# Nanobody variants against an ABM domain-containing protein

The target was an ABM domain-containing protein from Actinomycetota.

Target sequence (possibly one domain of the protein): MAFVCSATWTAKPGEEDTVRDALSHLSPAARQEPGNLYYQAYQSPEEPAVFRIFEVYTDKDAFTAHVSSEHFDQWGTSQAIPVLAERAHKTYETLDF

Starting nanobody, numbered sequentially along the chain: QVQLVETGGGLVQPGGSLRLSCTASGFTYKNDYSNWVRQAPGKGLEWLSGINQDGSRIYYADSVKGRFTISRDNAKNTLYLQMNSLQPDDTAVYFCARADYEDLISMEYYWGQGTQVTVSS

Here is the predicted structure of the unmutated complex.
């Protein structure tokens, strides 16, 4: 069983590039985490302020390590999150058939 | 009610220095992640620097690295930005954006009204 996070980061008007830049640094760093299995950010072409992140981790502890990491502090907590109009996430567990 | 008050802005000549302060009140948690962000005339918000609660993690944007120093005084619930070697391109309204949080997933960010910094000869 793997732990899934589906996140939405909606940038404040005019801050799309700030969020995109943060994700360009955060994404490769997240993929180097021992407990990260997949990390993909993507952006709506119709609503450029809307970014989504599909994340898979070995377990919930690995996800907690991600949000507590130095790279999440630097690019997520410090750069991206302050300029978001909305921030949401939902978590799931994989169905391993 | 959460309030953030920035002070220390003003007019300065190129090459000069200013120290900005941001004092918080009304936070309900012991944890505070704090940032400085600026907005130049006609431009979007630019993140400058961030600092965690105990100051063990500090980050800077490349545009200010080496010239600006973020710090905090937790006893006074105050965030600082020391700005050295100021240039006309640093002219902006400077905001503190501070998170009051119990855990990183539930954190909420609050913004001050901003303080104007003008760098002009």
């Amino acid at each position: 069983m793997a732990f899934v996070c589906s996140a939405t980061w909606t940038a404040k008007p005019g801050e799309e590039d700030t969020v995109r830049d943060a994700l360009s640094h955060l994404s490769p760093a997240a993929r180097q985490e021992p407990g990260n299995l997949y990390y993909q950010a993507y952006q709506s072409p119709e609503e450029p302020a809307v970014f989504r992140i599909f994340e898979v981790y070995t377990d919930k502890d690995a996800f907690t390590a991600h949000v507590s990491s130095e790279h999440f502090d630097q690019w997520g907590t410090s750069q991206a999150i302050p300029v978001l109009a909305e921030r949401a996430h939902k978590t799931y567990e994989t169905l391993d058939f | 009610q959460v309030q953030l008050v920035e002070t220390g802005g003003g007019l300065v000549q190129p090459g000069g220095s200013l120290r900005l302060s941001c004092t918080a009140s009304g936070f309900t948690y012991k944890n505070d992640y704090s940032n400085w962000v600026r907005q130049a005339p006609g431009k979007g918000l630019e993140w400058l620097s961030g600092i965690n609660q105990d100051g063990s993690r500090i980050y800077y944007a490349d545009s200010v690295k080496g010239r600006f120093t973020i710090s905090r005084d937790n006893a006074k619930n105050t965030l600082y930005l020391q700005m050295n070697s100021l240039q006309p391109d640093d002219t902006a309204v400077y905001f503190c954006a501070r998170a009051d949080y119990e855990d990183l997933i539930s954190m909420e960010y609050y913004w001050g009204q901003g303080t104007q910094v003008t760098v002009s000869s």

All structures and binding outcomes here are computed predictions, and none was measured in an assay.

1. The first mutation was L104V, in the binder's CDR3, and predicted binding improved over the starting design. The starting nanobody could not be placed reliably on the target, whereas V104 rested against target F72 and formed a backbone hydrogen bond to target R87. The shorter side chain may have helped the loop fit, although there were no dependable earlier contacts to compare. L104V was carried forward.

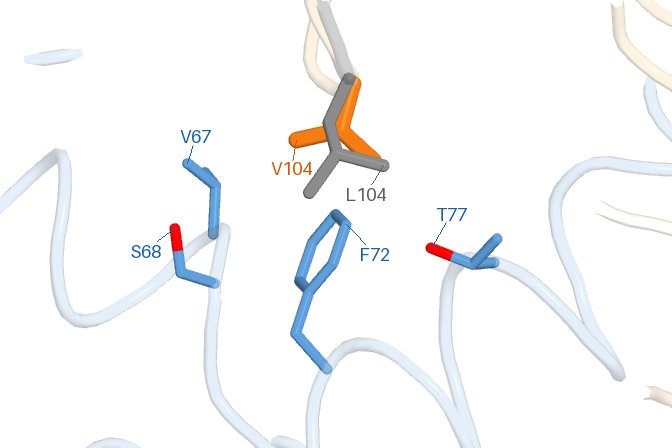
L104V beside target V67, S68, F72 and T77, with the old side chain gray, the new one orange and target residues blue. Dashes in these pictures mark polar contacts in a single prediction; the description keeps to bonds found in a majority of the models.

2. The Y59T form of the binder was predicted to grip the target far less tightly than the best design so far. In CDR2, Y59 had hydrogen-bonded to the backbone of target E70 and lain against the helical target residues D73 and Q74. With threonine, which is probably too short to cover that surface, no reliable binding mode emerged. Y59 stayed.

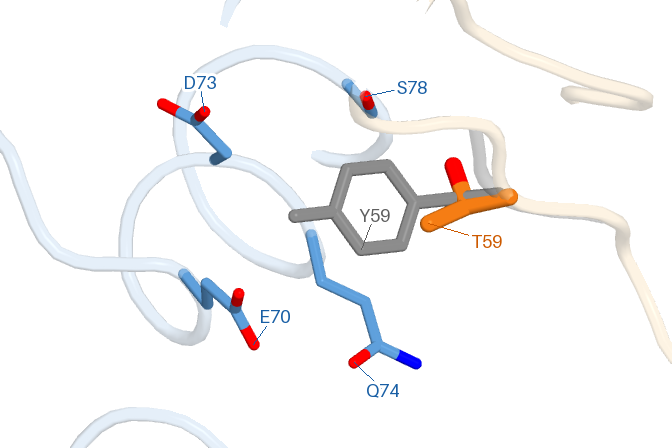
Y59T laid onto the earlier design's pose, with target E70, D73, Q74 and S78.

3. The Y59R/A97V variant showed greatly reduced predicted binding. It removed the ring that had met target E70, D73 and Q74, and enlarged a CDR3 residue that had only grazed target P82. The complex could no longer be modelled with confidence, and the two effects could not be separated. Neither mutation was kept.

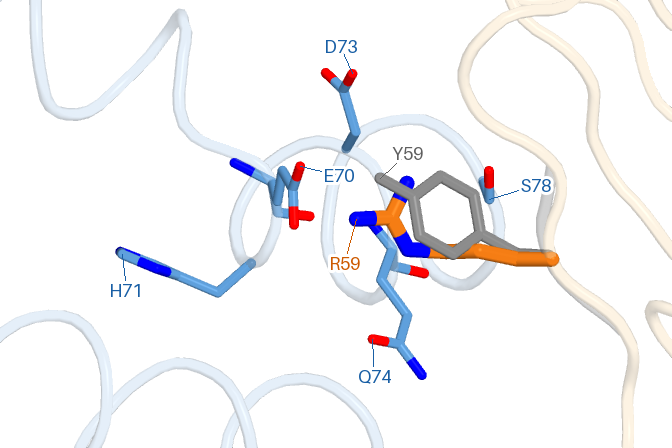
Y59R superposed on the earlier pose, with target E70, H71, D73, Q74 and S78.

4. In silico, the I105L/S106Y variant's affinity improved over the best design so far. In CDR3, L105 preserved the isoleucine's contacts with target F63 and H89 and its backbone hydrogen bond to target R87. S106 had only brushed that arginine, while Y106 leaned on target H89. The added aromatic contact was a plausible cause, but neither mutation was tried alone. Both were carried forward.

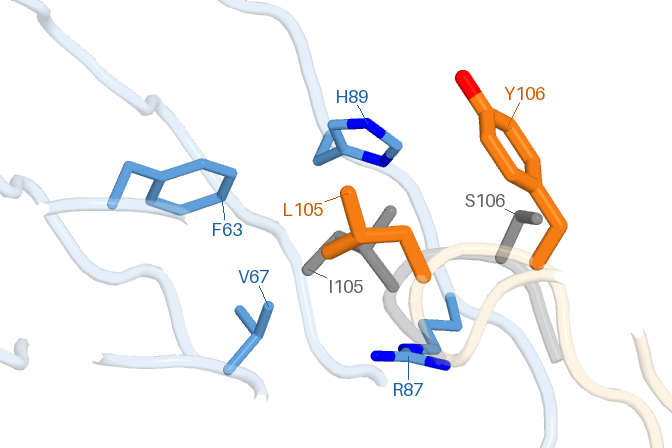
I105L/S106Y with target F63, V67, R87 and H89.

5. Predicted affinity for the target after Y59H was about unchanged. Histidine gave up the tyrosine's hydrogen bond to the backbone of target E70, but sat against target E70, D73 and Q74. This suggested that a flat ring mattered more here than the bond. The best design so far retained Y59.

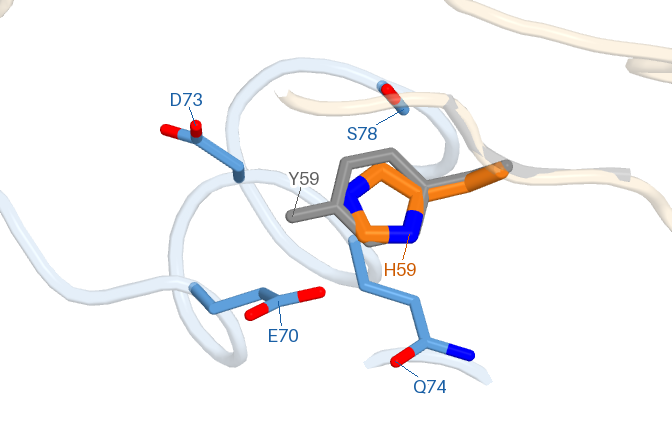
Y59H with target E70, D73, Q74 and S78.

6. Next came Y59F, and computed binding improved. Without the hydroxyl, F59 made no hydrogen bond to target E70, and its ring lay across target E70, D73 and Q74. Histidine had touched the same residues, so the contacts alone did not explain the gain; a nonpolar ring may simply cost less to remove from water. Y59F was carried forward.

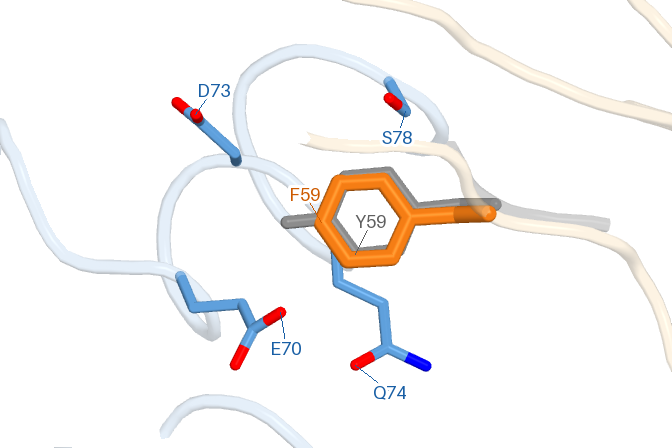
Y59F with target E70, D73, Q74 and S78.

7. The F59V form was expected to hold the target far less tightly than the best design so far. The phenylalanine had spanned target E70, D73 and Q74, whereas the valine variant had no dependable placement. Hydrophobic character apparently was not enough without the reach and flat face of a ring. F59 stayed.

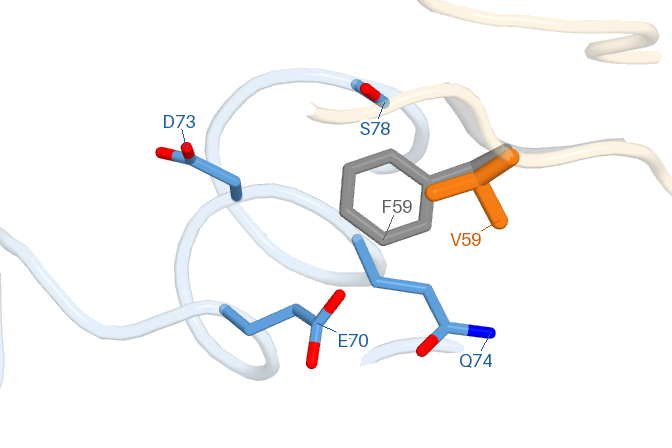
F59V overlaid on the earlier pose, with target E70, D73, Q74 and S78.

8. The R57D/Y109G variant showed sharply reduced binding in the predictions. R57, in CDR2, had hydrogen-bonded to the target backbone at S68 and S69, touched target E70 and D73, and formed a salt bridge with the latter. Y109, in CDR3, had bonded to the backbone of target T77 and covered target I81 and P82. No convincing complex remained. Placing aspartate beside acidic residues and removing the ring could both have hurt, and the pair was dropped.

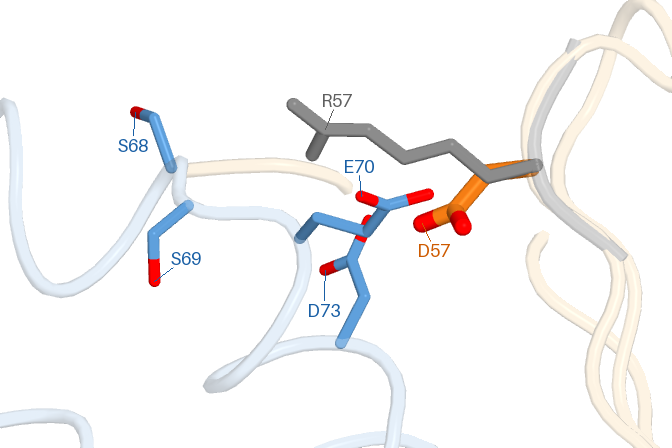
R57D laid onto the earlier pose, with target S68, S69, E70 and D73.

9. In silico, the Y33I/L105K variant's affinity declined steeply relative to the best design so far. Y33, in CDR1, had nestled against target D73, T77 and S78 and hydrogen-bonded to that serine, while binder L105 had met target F63 and H89. The variant's position on the target was uncertain. Loss of the tyrosine, a charge at a largely nonpolar contact, or both may have been responsible. Neither mutation was kept.

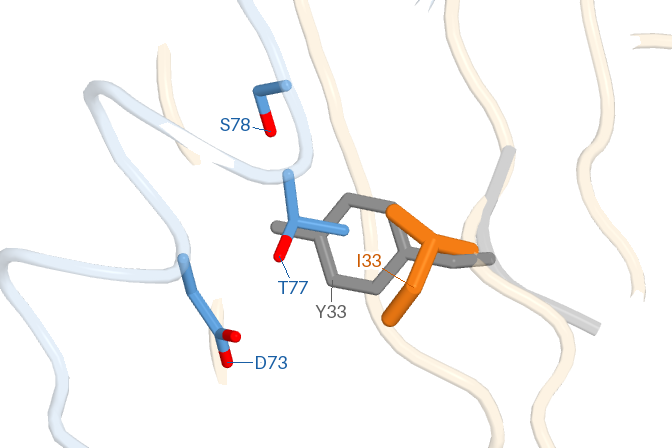
Y33I superposed on the earlier pose, with target D73, T77 and S78.

10. Modelled affinity after N35K was greatly reduced. N35, in CDR1, had touched target S78 and hydrogen-bonded to it, but the lysine variant found no reliable orientation. A long, charged side chain was probably hard to accommodate so close to the target helix. N35 stayed.

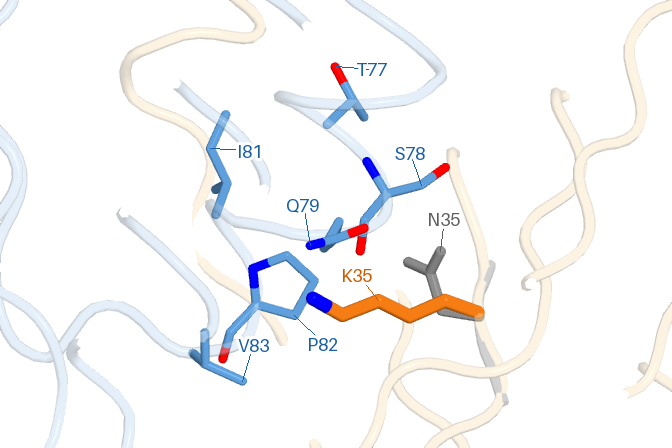
N35K overlaid on the earlier pose, with target T77, S78, Q79, I81, P82 and V83.

11. With Y109S, predicted binding became much worse. The tyrosine had combined a hydrogen bond to the backbone of target T77 with nonpolar contact at target I81 and P82, and without it the binder could not be placed confidently. Serine also has a hydroxyl, but presumably lacked the length and surface for either role. Y109 was retained.

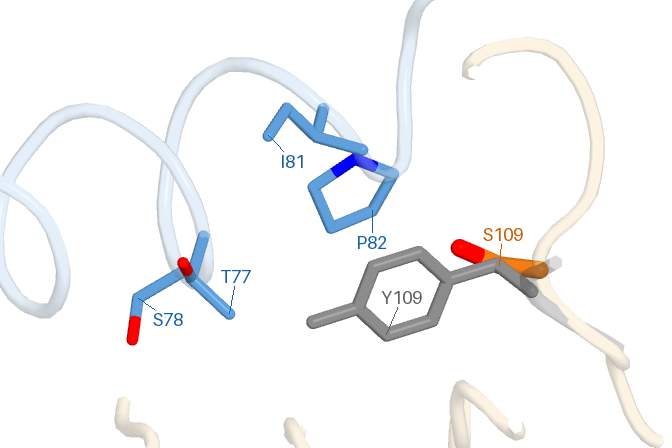
Y109S laid onto the earlier pose, with target T77, S78, I81 and P82.

12. The N35Y form was predicted to grip the target much more weakly than the best design so far. It replaced the small amide that had bonded to target S78, and no trustworthy binding mode remained. Since lysine and tyrosine both fared badly despite their different chemistry, limited room seemed a likely reason. The mutation was discarded.

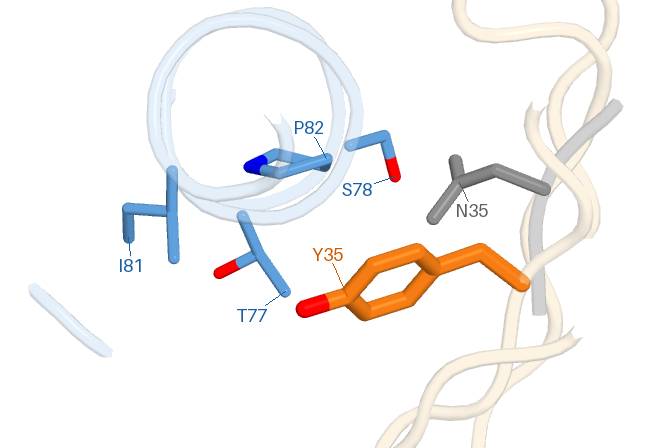
N35Y with target T77, S78, I81 and P82.

13. The Y33E variant showed greatly reduced computed binding. Y33 had covered target D73, T77 and S78 and bonded to the last of these, whereas the glutamate variant gave no well-defined complex. Losing the ring probably hurt, and repulsion from target D73 may have added to the cost. Y33 stayed.

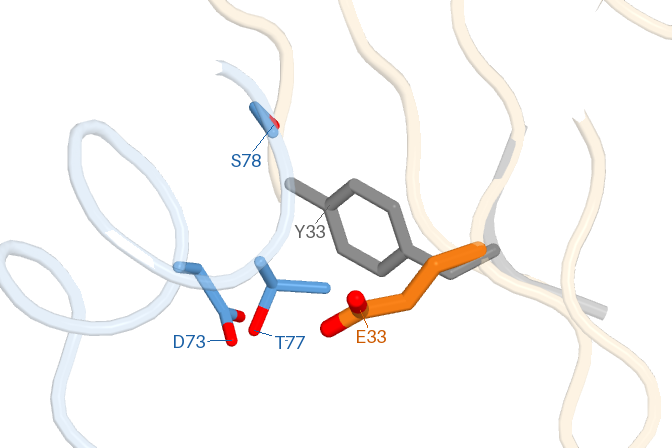
Y33E superposed on the earlier pose, with target D73, T77 and S78.

14. In silico, the M107L variant's affinity rose above that of the best design so far. In CDR3, M107 had rested on target T77 and I81; L107 instead made a backbone hydrogen bond to target R87. Elsewhere, binder N35 lost both its contact and its hydrogen bond with target S78. Leucine may have let the loop align better with the target strand, outweighing those losses. M107L was carried forward.

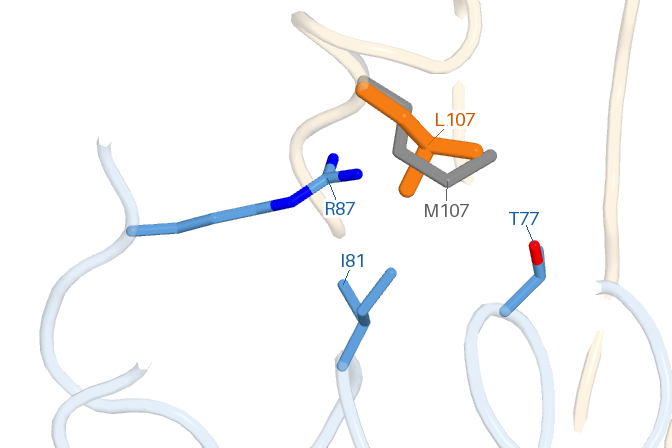
M107L with target T77, I81 and R87.

15. Predicted affinity after Y33G/G50R was much lower. G33 kept no consistent contact with the target. In CDR2, where G50 had only skimmed target S78, R50 took over the tyrosine's contacts with target D73, T77 and S78 and added a salt bridge to the aspartate. Reaching the same residues apparently did not replace the ring and its hydrogen bond, though the arginine may have carried its own penalty. Both mutations were dropped.

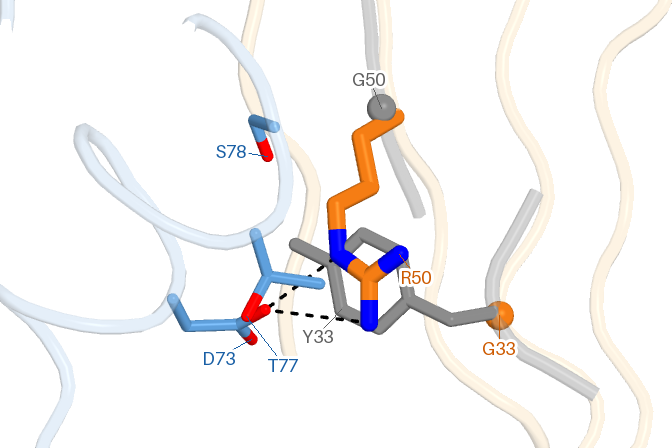
Y33G/G50R with target D73, T77 and S78.

16. For F59I, the predicted consequence was far weaker binding. The ring that had lain over target E70, D73 and Q74 was gone, and the binder had no reliable placement. As with threonine and valine, a beta-branched side chain seemed a poor substitute for a flat one against this helix. F59 stayed.

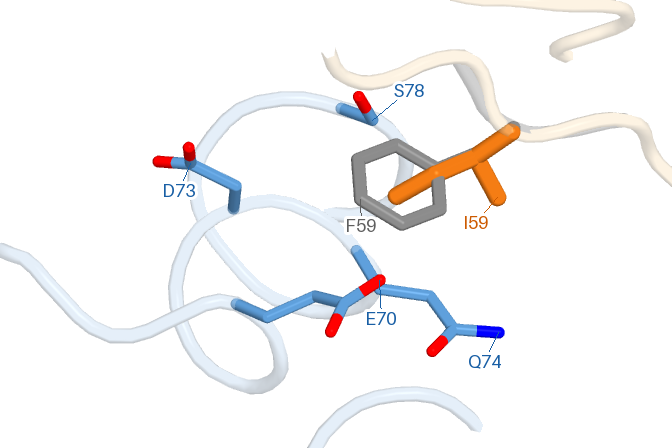
F59I overlaid on the earlier pose, with target E70, D73, Q74 and S78.

17. The F59Y form was modelled as holding the target less tightly than the best design so far. Tyrosine regained its hydrogen bond to the backbone of target E70 and still touched target D73 and Q74, but lost the phenylalanine's packing against target E70. In agreement with variant 6, the bond appeared not to repay the cost of accommodating the hydroxyl. F59 was retained.

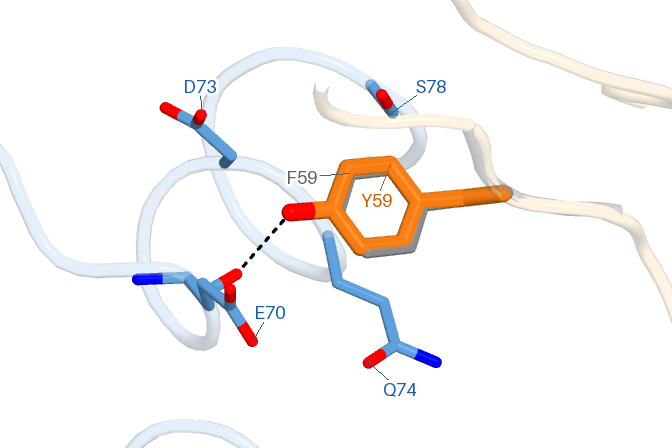
F59Y with target E70, D73, Q74 and S78.

The best design overall was variant 14, which carried Y59F/L104V/I105L/S106Y/M107L. It was predicted to bind far better than the starting nanobody, and its interface was modelled with confidence.

Final sequence: QVQLVETGGGLVQPGGSLRLSCTASGFTYKNDYSNWVRQAPGKGLEWLSGINQDGSRIFYADSVKGRFTISRDNAKNTLYLQMNSLQPDDTAVYFCARADYEDVLYLEYYWGQGTQVTVSS

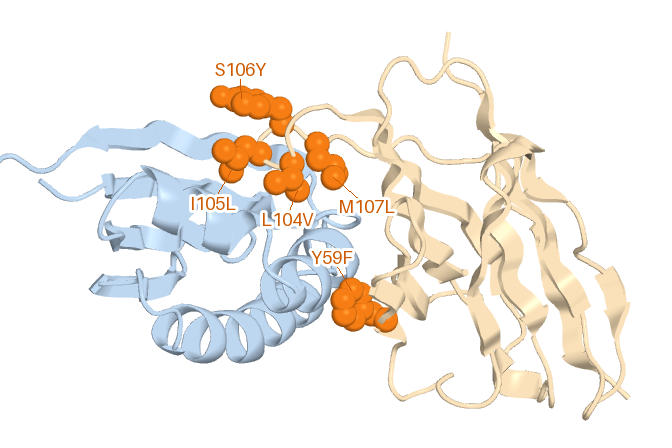
The whole final complex, with the target pale blue, the binder pale orange and the side chains that differ from the start as orange spheres.

The predictions favored aromatic side chains along the target's largely helical stretch from E70 to P82. Binder Y33 met target D73, T77 and S78, and binder Y109 met target T77, I81 and P82, each pairing a ring with a hydrogen bond. Binder position 59 did best with phenylalanine, ahead of tyrosine and histidine. Binder R57 complemented the acidic target residues E70 and D73, although it was never changed alone. Untested framework residues also made contact: L45 with target E15 and V83, W47 with target S78 and Q79, and W111 with target P82.

In CDR3, the predictions favored V104, L105, Y106 and L107. In the final model, the valine touched target V67, L105 met target F63 and H89, and the tyrosine also lay against that histidine. The valine and both leucines made backbone hydrogen bonds to R87 in a target strand.

The predictions argued against beta-branched residues at binder position 59, large residues at 35, glutamate at 33 and serine at 109. Aspartate at 57, lysine at 105, valine at 97 and arginine at 50 or 59 appeared only in unfavorable pairs, so the case against each was less certain. Overall, they favored flat rings on the target's helical surface and backbone bonding to its strand, and an extra side-chain hydrogen bond or salt bridge did not guarantee a gain.